# Improving a minibinder one trial at a time

The target is the AMP-binding enzyme C-terminal domain-containing protein from Bilateria.

Target sequence: MLKVDYHDAVFVVGALDETLILRGMRYHPIDIENSVMRAHKRIAECAVFTWTNLLVVVAELDGPETEALDLVALITNTVLEEHHLIVGIVVIADPGTVPINSRGEKQRMHLRDGFLADQLDPIYVAYNM

Starting binder sequence: DEKRLRRLKRKKVQLESLMEFIRKNEGHFEYFFSEEDIEAIKEHLERKMERIEKLLEELEKSQ

Predicted complex (target, then binder):
């Protein structure tokens, strides 16, 4: 994980929270999120995290709820084609679901905790297993 | 809320199907997932199902 050398205290920067580890490989969530955001104009926000070696994509749908299924397929295919990653869970949610602090930083671990505690109210959840 | 009820019913059907698929194909899943990951996923799905059933019961009683 992060190594602290024998010098002064190393900042534990957001890089630790911004790095996904899947099967020992490192990925940056912002790269995946940007790919998803570019795929469809009605995706208002996107955040990714990992759980049990599953990549989880949460996408906010600013549009008709009936588009949720089409977004699942689009997101899954986009991430596979651009990053060669299989998305394990796709969460389609209402706008405002992704917590963002006053500095504009996505709170991915808070989102993860909310998802696992069933505290989100998503439009649709796809389990690609 | 009618929108919330519809979302919960859809989620319940989806989870029931997924849980049955995992149960019937457990040997196949052990080929791709560690035993620990499979158990975590099963526990997660079970908790979501229990919560959905409780919420549906509460909403149906309010009728």
């Amino acid at each position: 994980m992060l190594k602290v050398d024998y010098h002064d205290a190393v900042f534990v920067v957001g890089a630790l929270d911004e790095t996904l580890i899947l099967r020992g490989m490192r990925y940056h969530p912002i790269d995946i999120e940007n790919s998803v955001m570019r795929a469809h104009k009605r995706i208002a926000e996107c955040a990714v995290f990992t759980w049990t070696n599953l990549l989880v994509v949460v996408a906010e749908l600013d549009g008709p709820e009936t588009e949720a299924l089409d977004l699942v397929a689009l997101i899954t295919n986009t991430v596979l084609e651009e990053h060669h990653l299989i998305v394990g869970i796709v969460v389609i949610a209402d706008p405002g679901t992704v917590p963002i602090n006053s500095r504009g930083e996505k709170q991915r671990m808070h989102l993860r905790d909310g998802f696992l505690a069933d505290q989100l109210d998503p439009i649709y959840v796809a389990y690609n297993m | 809320d009618e929108k919330r009820l519809r979302r919960l019913k859809r989620k319940k059907v989806q989870l029931e199907s997924l849980m049955e698929f995992i149960r019937k194909n457990e040997g196949h899943f052990e080929y791709f997932f560690s035993e620990e990951d499979i158990e975590a996923i099963k526990e997660h799905l079970e908790r979501k199902m229990e919560r959905i059933e409780k919420l549906l019961e509460e909403l149906e009683k309010s009728q």

Every structure and every outcome described here was computed by a model; none was measured in an experiment.

## Trial 1: D37N

The first mutation, D37N, replaces an acidic side chain on the binder's helix 2 with its neutral, similarly sized counterpart. It is expected to make no real difference, so the working design remains the starting sequence. The model does not settle on a docked arrangement with either D37 or N37, so there are no reliable contacts to compare. This trial says little about what the position needs, only that removing its charge does not rescue an undecided pose.

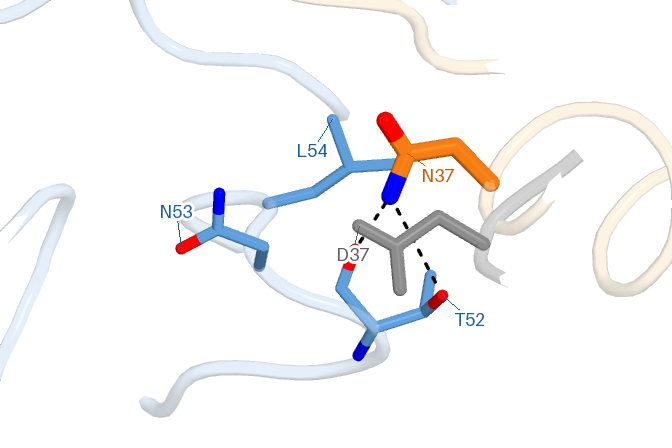
Close-up of D37N on the binder in gray (old side chain) and orange (new), with target residues T52, N53 and L54 in blue. Here and below, any dashes link polar atoms that lie close in one sampled model; the text counts only contacts that most of the models share.

## Trial 2: K11R

K11R swaps one positively charged side chain for another on helix 1 of the binder. The change is expected to help, and R11 joins the working design. With K11 there was no dependable pose to read. With R11 there is one, in which the arginine side chain H-bonds to the backbone of the target's P122 and rests against that proline. A likely reason is that arginine can form more hydrogen bonds than lysine while keeping the same charge.

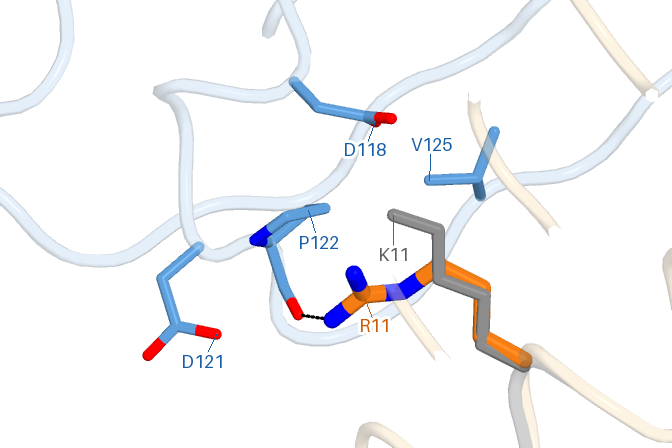
Close-up of K11R on the binder, with target residues D118, D121, P122 and V125.

## Trial 3: R11G + A40T

Two mutations arrive together: R11G on helix 1 and A40T on helix 2. The pair is predicted to leave binding about where it was, and the working design keeps R11 and A40. G11 has no side chain to reach the target, so the contacts with P122 vanish. T40 packs against the target's T52, where A40 had only grazed W51 and T52. Elsewhere, the binder's R51 gains a salt bridge with D118, while H44 and K48 both let go of F115. Gains and losses may roughly cancel, but the trial cannot separate the two mutations.

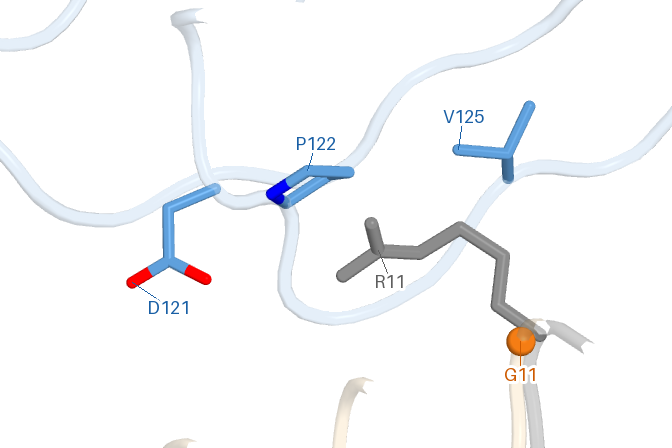
Close-up of R11G on the binder, with target residues D121, P122 and V125.

## Trial 4: K3R + Q14T + A40E

This trial combines K3R and Q14T on helix 1 with A40E on helix 2. Together they are expected to help a great deal, and all three enter the working design. R3 sits only loosely near the target's E65 and D94, whereas K3 had packed against E65. Q14 had H-bonded to Y124 and to the backbone of V125; T14 gives those up and packs on Y127 instead. E40 makes the clearest gain, an H-bond to W51 plus packing on T52. Contacts from H44 to F115 and from L45 to Y127 disappear.

The new H-bond from E40 may contribute, since alanine has no polar group to offer there. Still, the mutations came as a set, and no single one can claim the improvement.

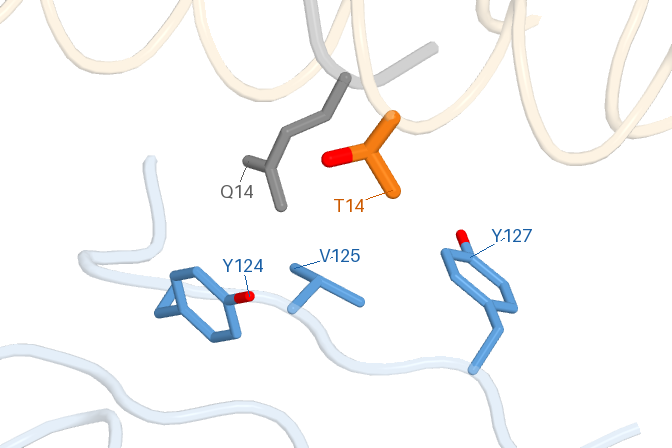
Close-up of Q14T on the binder, with target residues Y124, V125 and Y127.

## Trial 5: R6V

R6V replaces a charged side chain near the start of helix 1 with a small nonpolar one. No meaningful change is predicted, and R6 stays. The arginine had formed a salt bridge with the target's E65; the valine makes no lasting contact. Meanwhile the binder's neighboring R7 comes to rest on P122. The lost salt bridge seems to have been worth little overall, perhaps because an exposed charge pair gains little over each charge's contact with water.

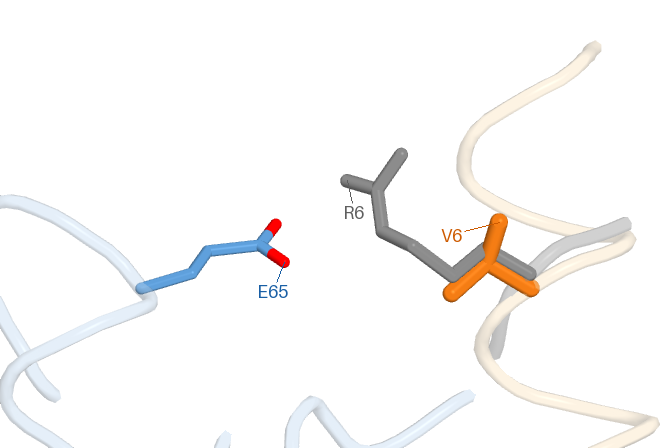
Close-up of R6V on the binder, with target residue E65.

## Trial 6: H44F

On helix 2, H44F exchanges a polar ring for a larger, fully nonpolar one. By itself it is expected to hurt, so H44 is kept. The local contacts suggest otherwise: H44 packs on the target's W51 and L116, and F44 holds both while adding F115. R11 also regains its H-bond to the backbone of P122. On the other side, R51 trades its H-bond to the backbone of A117 for packing on D118. These contacts do not clearly account for the setback.

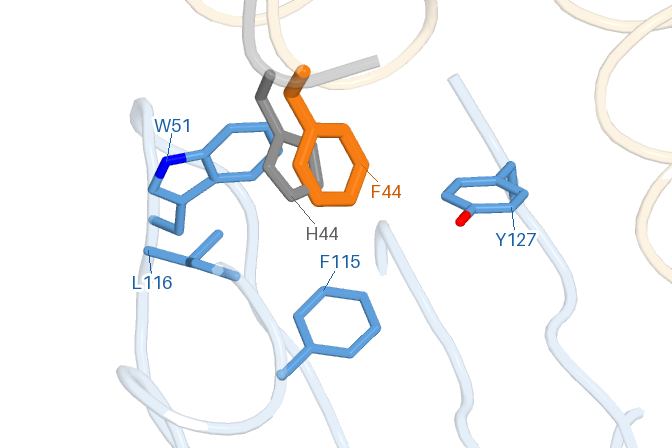
Close-up of H44F on the binder, with target residues W51, F115, L116 and Y127.

## Trial 7: L18Y

L18Y puts a bulkier, aromatic side chain with a hydroxyl group in the middle of helix 1. The prediction is a large loss, and the working design retains L18. Both leucine and tyrosine pack on the target's Y127 and M129, so the direct contacts look alike. The differences lie on helix 2, where D37 loses T52 and E40 loses its H-bond to W51. One plausible reading is that tyrosine's extra size and polarity are poorly tolerated at a spot that leucine fills well.

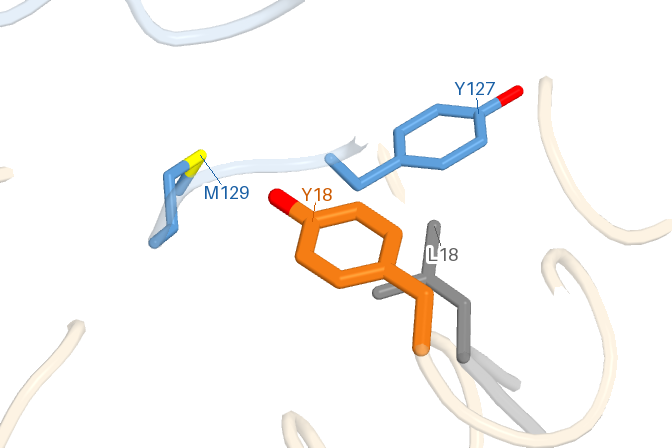
Close-up of L18Y on the binder, with target residues Y127 and M129.

## Trial 8: H44F + R51K + Q63N

H44F returns, now with R51K further along helix 2 and Q63N at the binder's last residue. The combination is expected to hurt, and none of it is carried forward. F44 again reaches W51, F115 and L116 on the target. K51 keeps the H-bond to the backbone of A117 that R51 had made, and adds packing on D118. Position 63 touches nothing before or after. R11 gives up a salt bridge with D118 but gains an H-bond to the backbone of P122, and E40 packs on W51.

Since the A117 H-bond survives here, its loss cannot be the whole story behind H44F's poor showing. The contacts again leave the result unexplained.

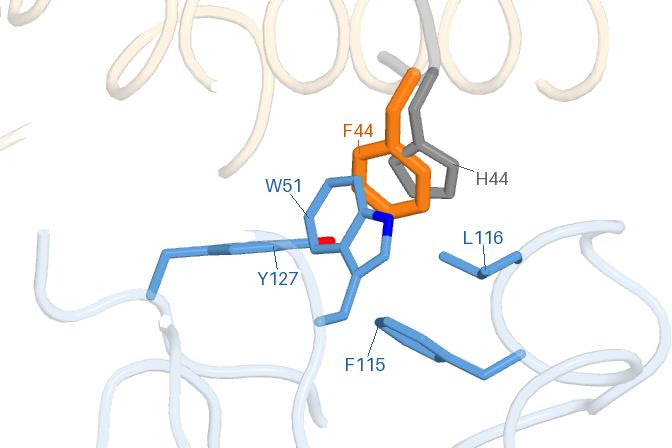
Close-up of H44F on the binder, with target residues W51, F115, L116 and Y127.

## Trial 9: Y31W + F32L + D37E

Three mutations are grouped here: Y31W and F32L near the end of helix 1, and D37E on helix 2. As a group they are expected to hurt, leaving the working design unchanged. Neither residue 31 nor residue 32 makes a lasting contact with the target in either version. At position 37, packing on the target's T52 gives way to an H-bond with N53. R7 gains P122 and F33 gains M129, but E40 loses its H-bond to W51. That loss may matter, though the trial does not show which mutation lies behind the decline.

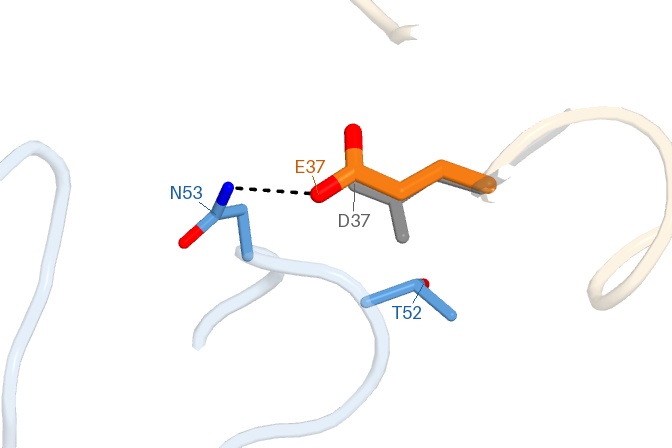
Close-up of D37E on the binder, with target residues T52 and N53.

## Trial 10: I22M + F29W + K48N

I22M and F29W alter helix 1, while K48N alters helix 2. Predicted binding gets worse with this set, and the working design stands. Residue 22 is out of the target's reach both times, and residue 29 packs on M129 as either phenylalanine or tryptophan. K48 had H-bonded to the backbone of F115 and packed on D118; N48 keeps only the packing. R11 loses a salt bridge with D121, and R51 loses its H-bond to the backbone of A117. New packing appears from E40 to W51, L45 to Y127 and R51 to D118.

The lost polar contacts may outweigh the added packing, but the blame cannot be assigned to one mutation.

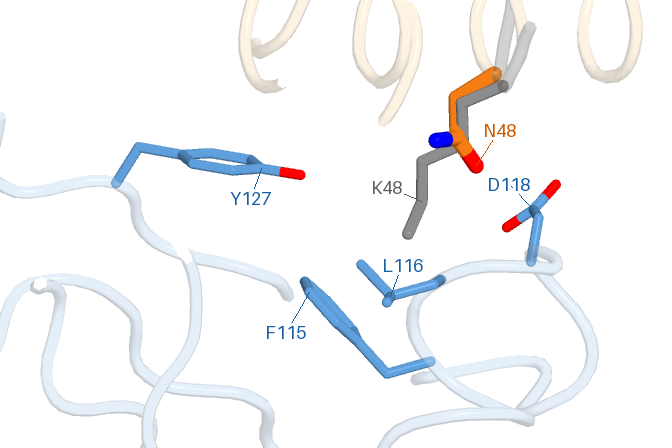
Close-up of K48N on the binder, with target residues F115, L116, D118 and Y127.

## Trial 11: D37E

D37E is now tried alone, lengthening the acidic side chain on helix 2 without changing its charge. It is expected to hurt, so D37 stays. The aspartate packs on the target's T52, whereas the glutamate only brushes T52 and N53. E40 also loses its H-bond to W51. Because the charge is the same, the added length is the likeliest source of trouble.

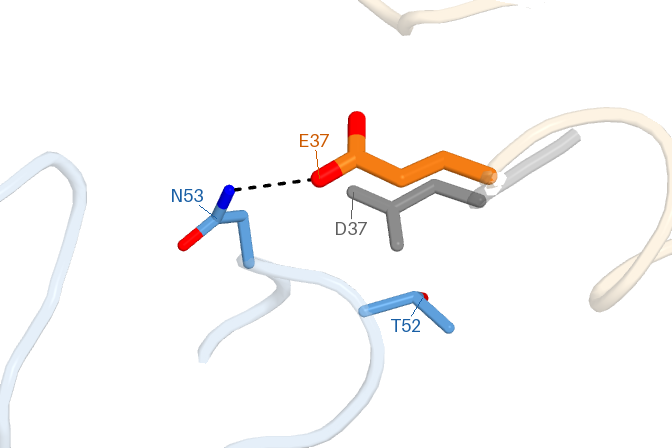
Close-up of D37E on the binder, with target residues T52 and N53.

## Trial 12: F21V

F21V trims a large aromatic side chain on helix 1 to a small nonpolar one. Binding is predicted to hold steady, and F21 remains in the working design. The phenylalanine only grazed the target's M129, and the valine does not reach it. R7 picks up packing on P122. A side chain that contributes so little contact can probably be shortened at little cost.

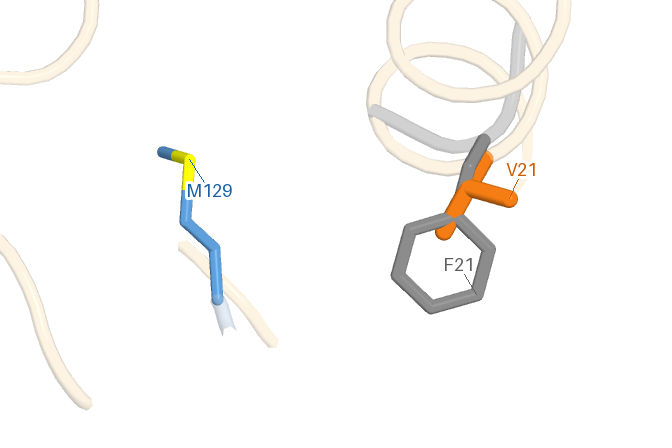
Close-up of F21V on the binder, with target residue M129.

## Trial 13: L15T + H44F + R51F

This set pairs L15T on helix 1 with H44F and R51F on helix 2. It is expected to help, and all three mutations join the working design. T15 only skims the target's Y127, on which L15 had packed. F44 covers W51, F115 and L116, as it did before. F51 packs on D118 in place of R51's H-bond to the backbone of A117. R11 exchanges a salt bridge with D118 for an H-bond to the backbone of P122, and E40 packs on W51. I41 loses M129, and K48 loses its H-bond to the backbone of F115.

H44F did poorly alone and alongside R51K, so its value appears to depend on the accompanying mutations. Whether L15T, R51F or both make the difference is unresolved.

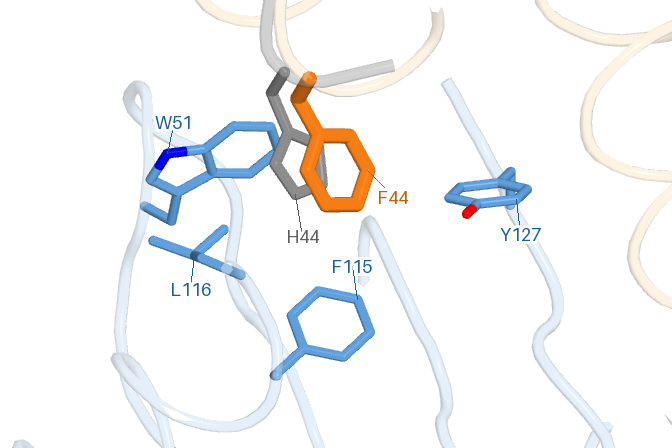
Close-up of H44F on the binder, with target residues W51, F115, L116 and Y127.

## Trial 14: R3Y + R7L

R3Y and R7L remove two positive charges from helix 1. The prediction shows no clear change, and both arginines stay. R3 had a salt bridge with the target's E65; Y3 packs on E65 and T66. R7 had salt bridges with E65, D94 and D121, an H-bond to the backbone of D121, and packing on I123; L7 packs on L69, I123 and Y124. The binder's R4 steps in with a salt bridge to D94, an H-bond to the backbone of D121 and packing on E65, while R11 loses its hold on D121 and P122. New nonpolar contacts and R4's charge may together offset what was lost.

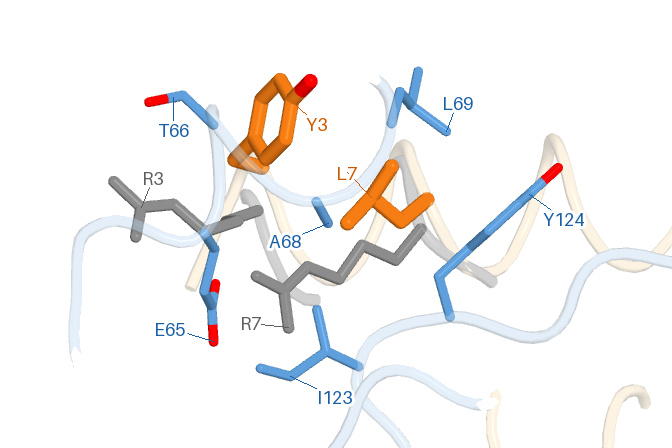
Close-up of R7L and R3Y, with the old binder laid onto the new pose and target residues E65, T66, A68, L69, I123 and Y124.

## Trial 15: R3N + K48F

R3N on helix 1 and K48F on helix 2 each remove a positive charge. They are expected to hurt as a pair, and the working design keeps R3 and K48. R3's salt bridge with the target's E65 fades to a passing touch from N3. K48's salt bridge with D118 becomes mere packing by F48. H28 also loses its H-bond to the backbone of M129, although R11 gains a salt bridge with D118 and I41 packs on M129. Phenylalanine can offer acidic D118 neither a charge nor an H-bond, which may be part of the problem.

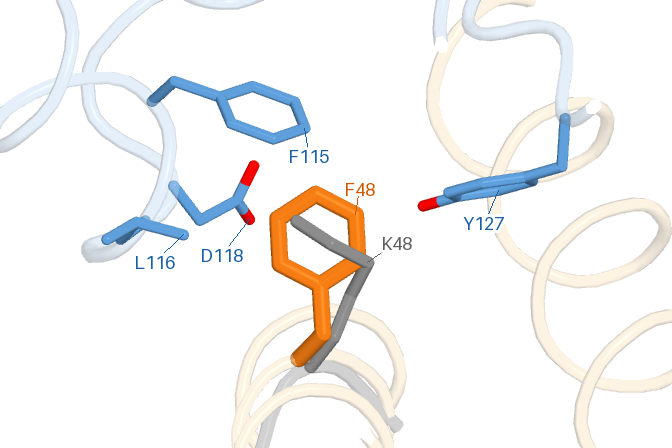
Close-up of K48F on the binder, with target residues F115, L116, D118 and Y127.

## Trial 16: R4E + R6K + R10E

All three mutations fall on helix 1: R4E and R10E reverse a charge, while R6K preserves one. The set is expected to hurt, and the arginines are retained. R4 had lightly touched the target's D121 and R6 its E65; E4 and K6 make no lasting contact. R10 had packed on Y124, while E10 merely brushes I123 and Y124. H28 loses its H-bond to the backbone of M129. Placing new negative charges near an acidic part of the target probably causes repulsion.

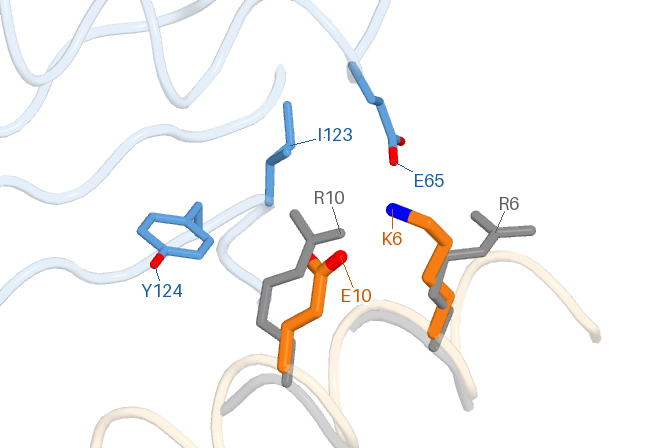
Close-up of R10E and R6K on the binder, with target residues E65, I123 and Y124.

## Trial 17: R11V

R11V replaces the arginine on helix 1 with a small nonpolar side chain. This single mutation is expected to help, and V11 enters the working design. R11 had a salt bridge with the target's D121, an H-bond to the backbone of P122, and packing on that proline. V11 gives all of this up and packs on V125, while T14 gains an H-bond to the backbone of V125. Nonpolar valine is a natural match for V125, which may be worth more here than the polar contacts it replaces.

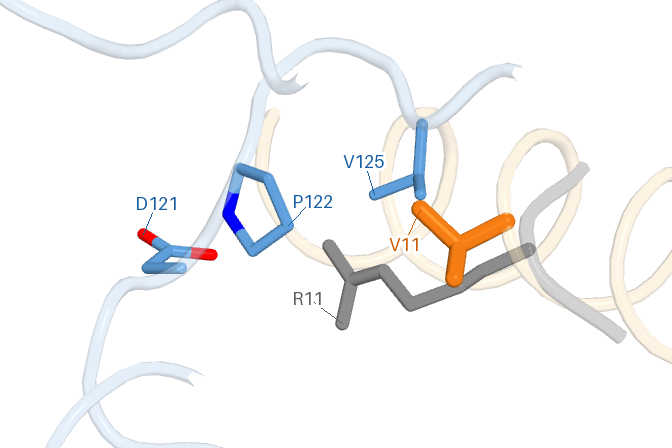
Close-up of R11V on the binder, with target residues D121, P122 and V125.

## Trial 18: V11R + T15V + L18A

Three helix 1 positions change at once: V11R, T15V and L18A. A large loss is predicted, and the working design keeps V11, T15 and L18. R11 recovers its contacts with the target's D121 and P122 but gives up V125. V15 packs on Y127, which T15 had only skimmed. A18 still packs on Y127 but no longer on M129. R10 loses its H-bond to the backbone of I123, while F21, F33 and I41 gain contacts with M129, N53 and L54 respectively. Alanine's smaller nonpolar surface may be one cause, but the three effects are not separated.

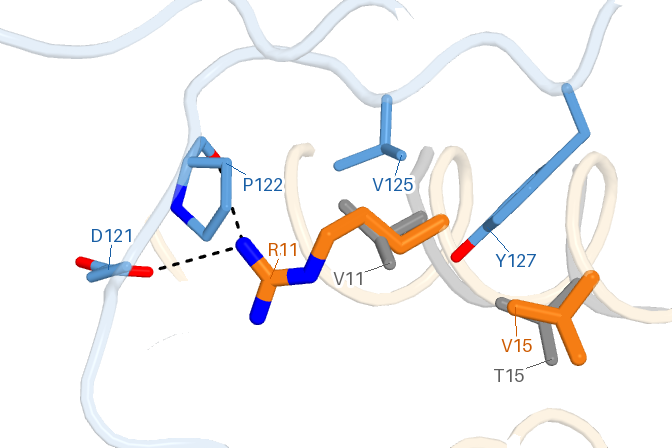
Close-up of V11R and T15V on the binder, with target residues D121, P122, V125 and Y127.

## Trial 19: F29L + K48T

F29L trims a nonpolar side chain on helix 1, and K48T swaps a charged side chain on helix 2 for a small polar one. Together they are expected to help, and both are adopted. L29 packs on the target's M129, just as F29 did. T48 replaces K48's salt bridge to D118 with an H-bond and packing on the same residue. F21, F33 and I41 all gain packing on M129. The fuller nonpolar surroundings of M129 may favor the pair, though neither mutation can be credited separately.

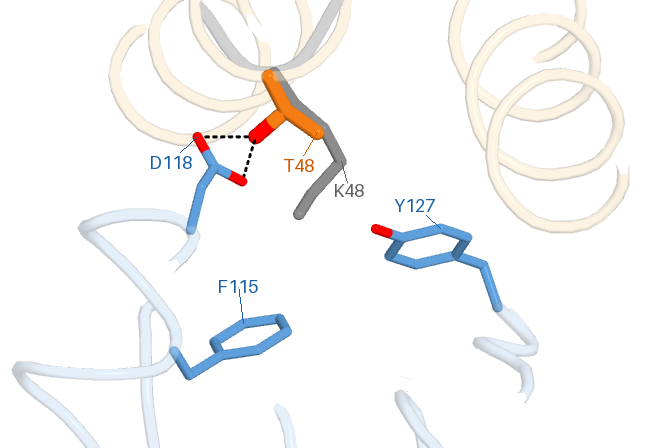
Close-up of K48T on the binder, with target residues F115, D118 and Y127.

## The best design

The working design after trial 19 is the best overall, and it is predicted to bind far better than the starting sequence. It carries K3R, K11V, Q14T, L15T, F29L, A40E, H44F, K48T and R51F.

Final binder sequence: DERRLRRLKRVKVTTESLMEFIRKNEGHLEYFFSEEDIEEIKEFLERTMEFIEKLLEELEKSQ

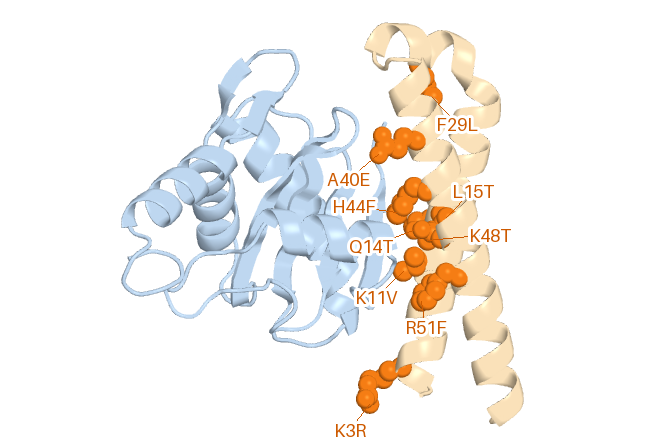
The whole final complex, with the target in pale blue, the binder in pale orange, and the side chains that differ from the start as orange spheres.

## What this target wants from a binder

The predictions favor a binder whose helix 1 brings positive charge to the target's acidic E65, D94 and D121. In the final model R7 and R10 do this work. Acidic side chains at positions 4 and 10 are best avoided, given the setback when both were introduced with R6K. Not every arginine is essential, however: R6V made no clear difference, nor did R3Y with R7L.

Further along helix 1, the interface turns nonpolar. At position 11, arginine improved on lysine, but valine against V125 did better still. Position 18 favors leucine against Y127 and M129: tyrosine was much worse alone, and alanine appeared in a set that was much worse. Leucine at 29 also suits M129, though it arrived with K48T. T14 contacts Y124, Y127 and the backbone of V125, but its own contribution was never isolated.

On helix 2, position 37 favors the shorter acid, aspartate, beside T52; glutamate hurt alone and in a set. E40 offers W51 an H-bond, and I41 adds packing on W51, T52 and M129. F44 covers W51, F115 and L116, but is favored only in the company of L15T and R51F. Near D118, a small polar threonine at 48 looks suitable, while asparagine and phenylalanine there both belonged to sets that did worse.

The broadest caution concerns contacts themselves. H44F gained one and was still expected to hurt, while R11V lost several and was expected to help. The predictions favor matching charge, size and polarity to each patch of the target, and testing mutations singly when their separate effects matter.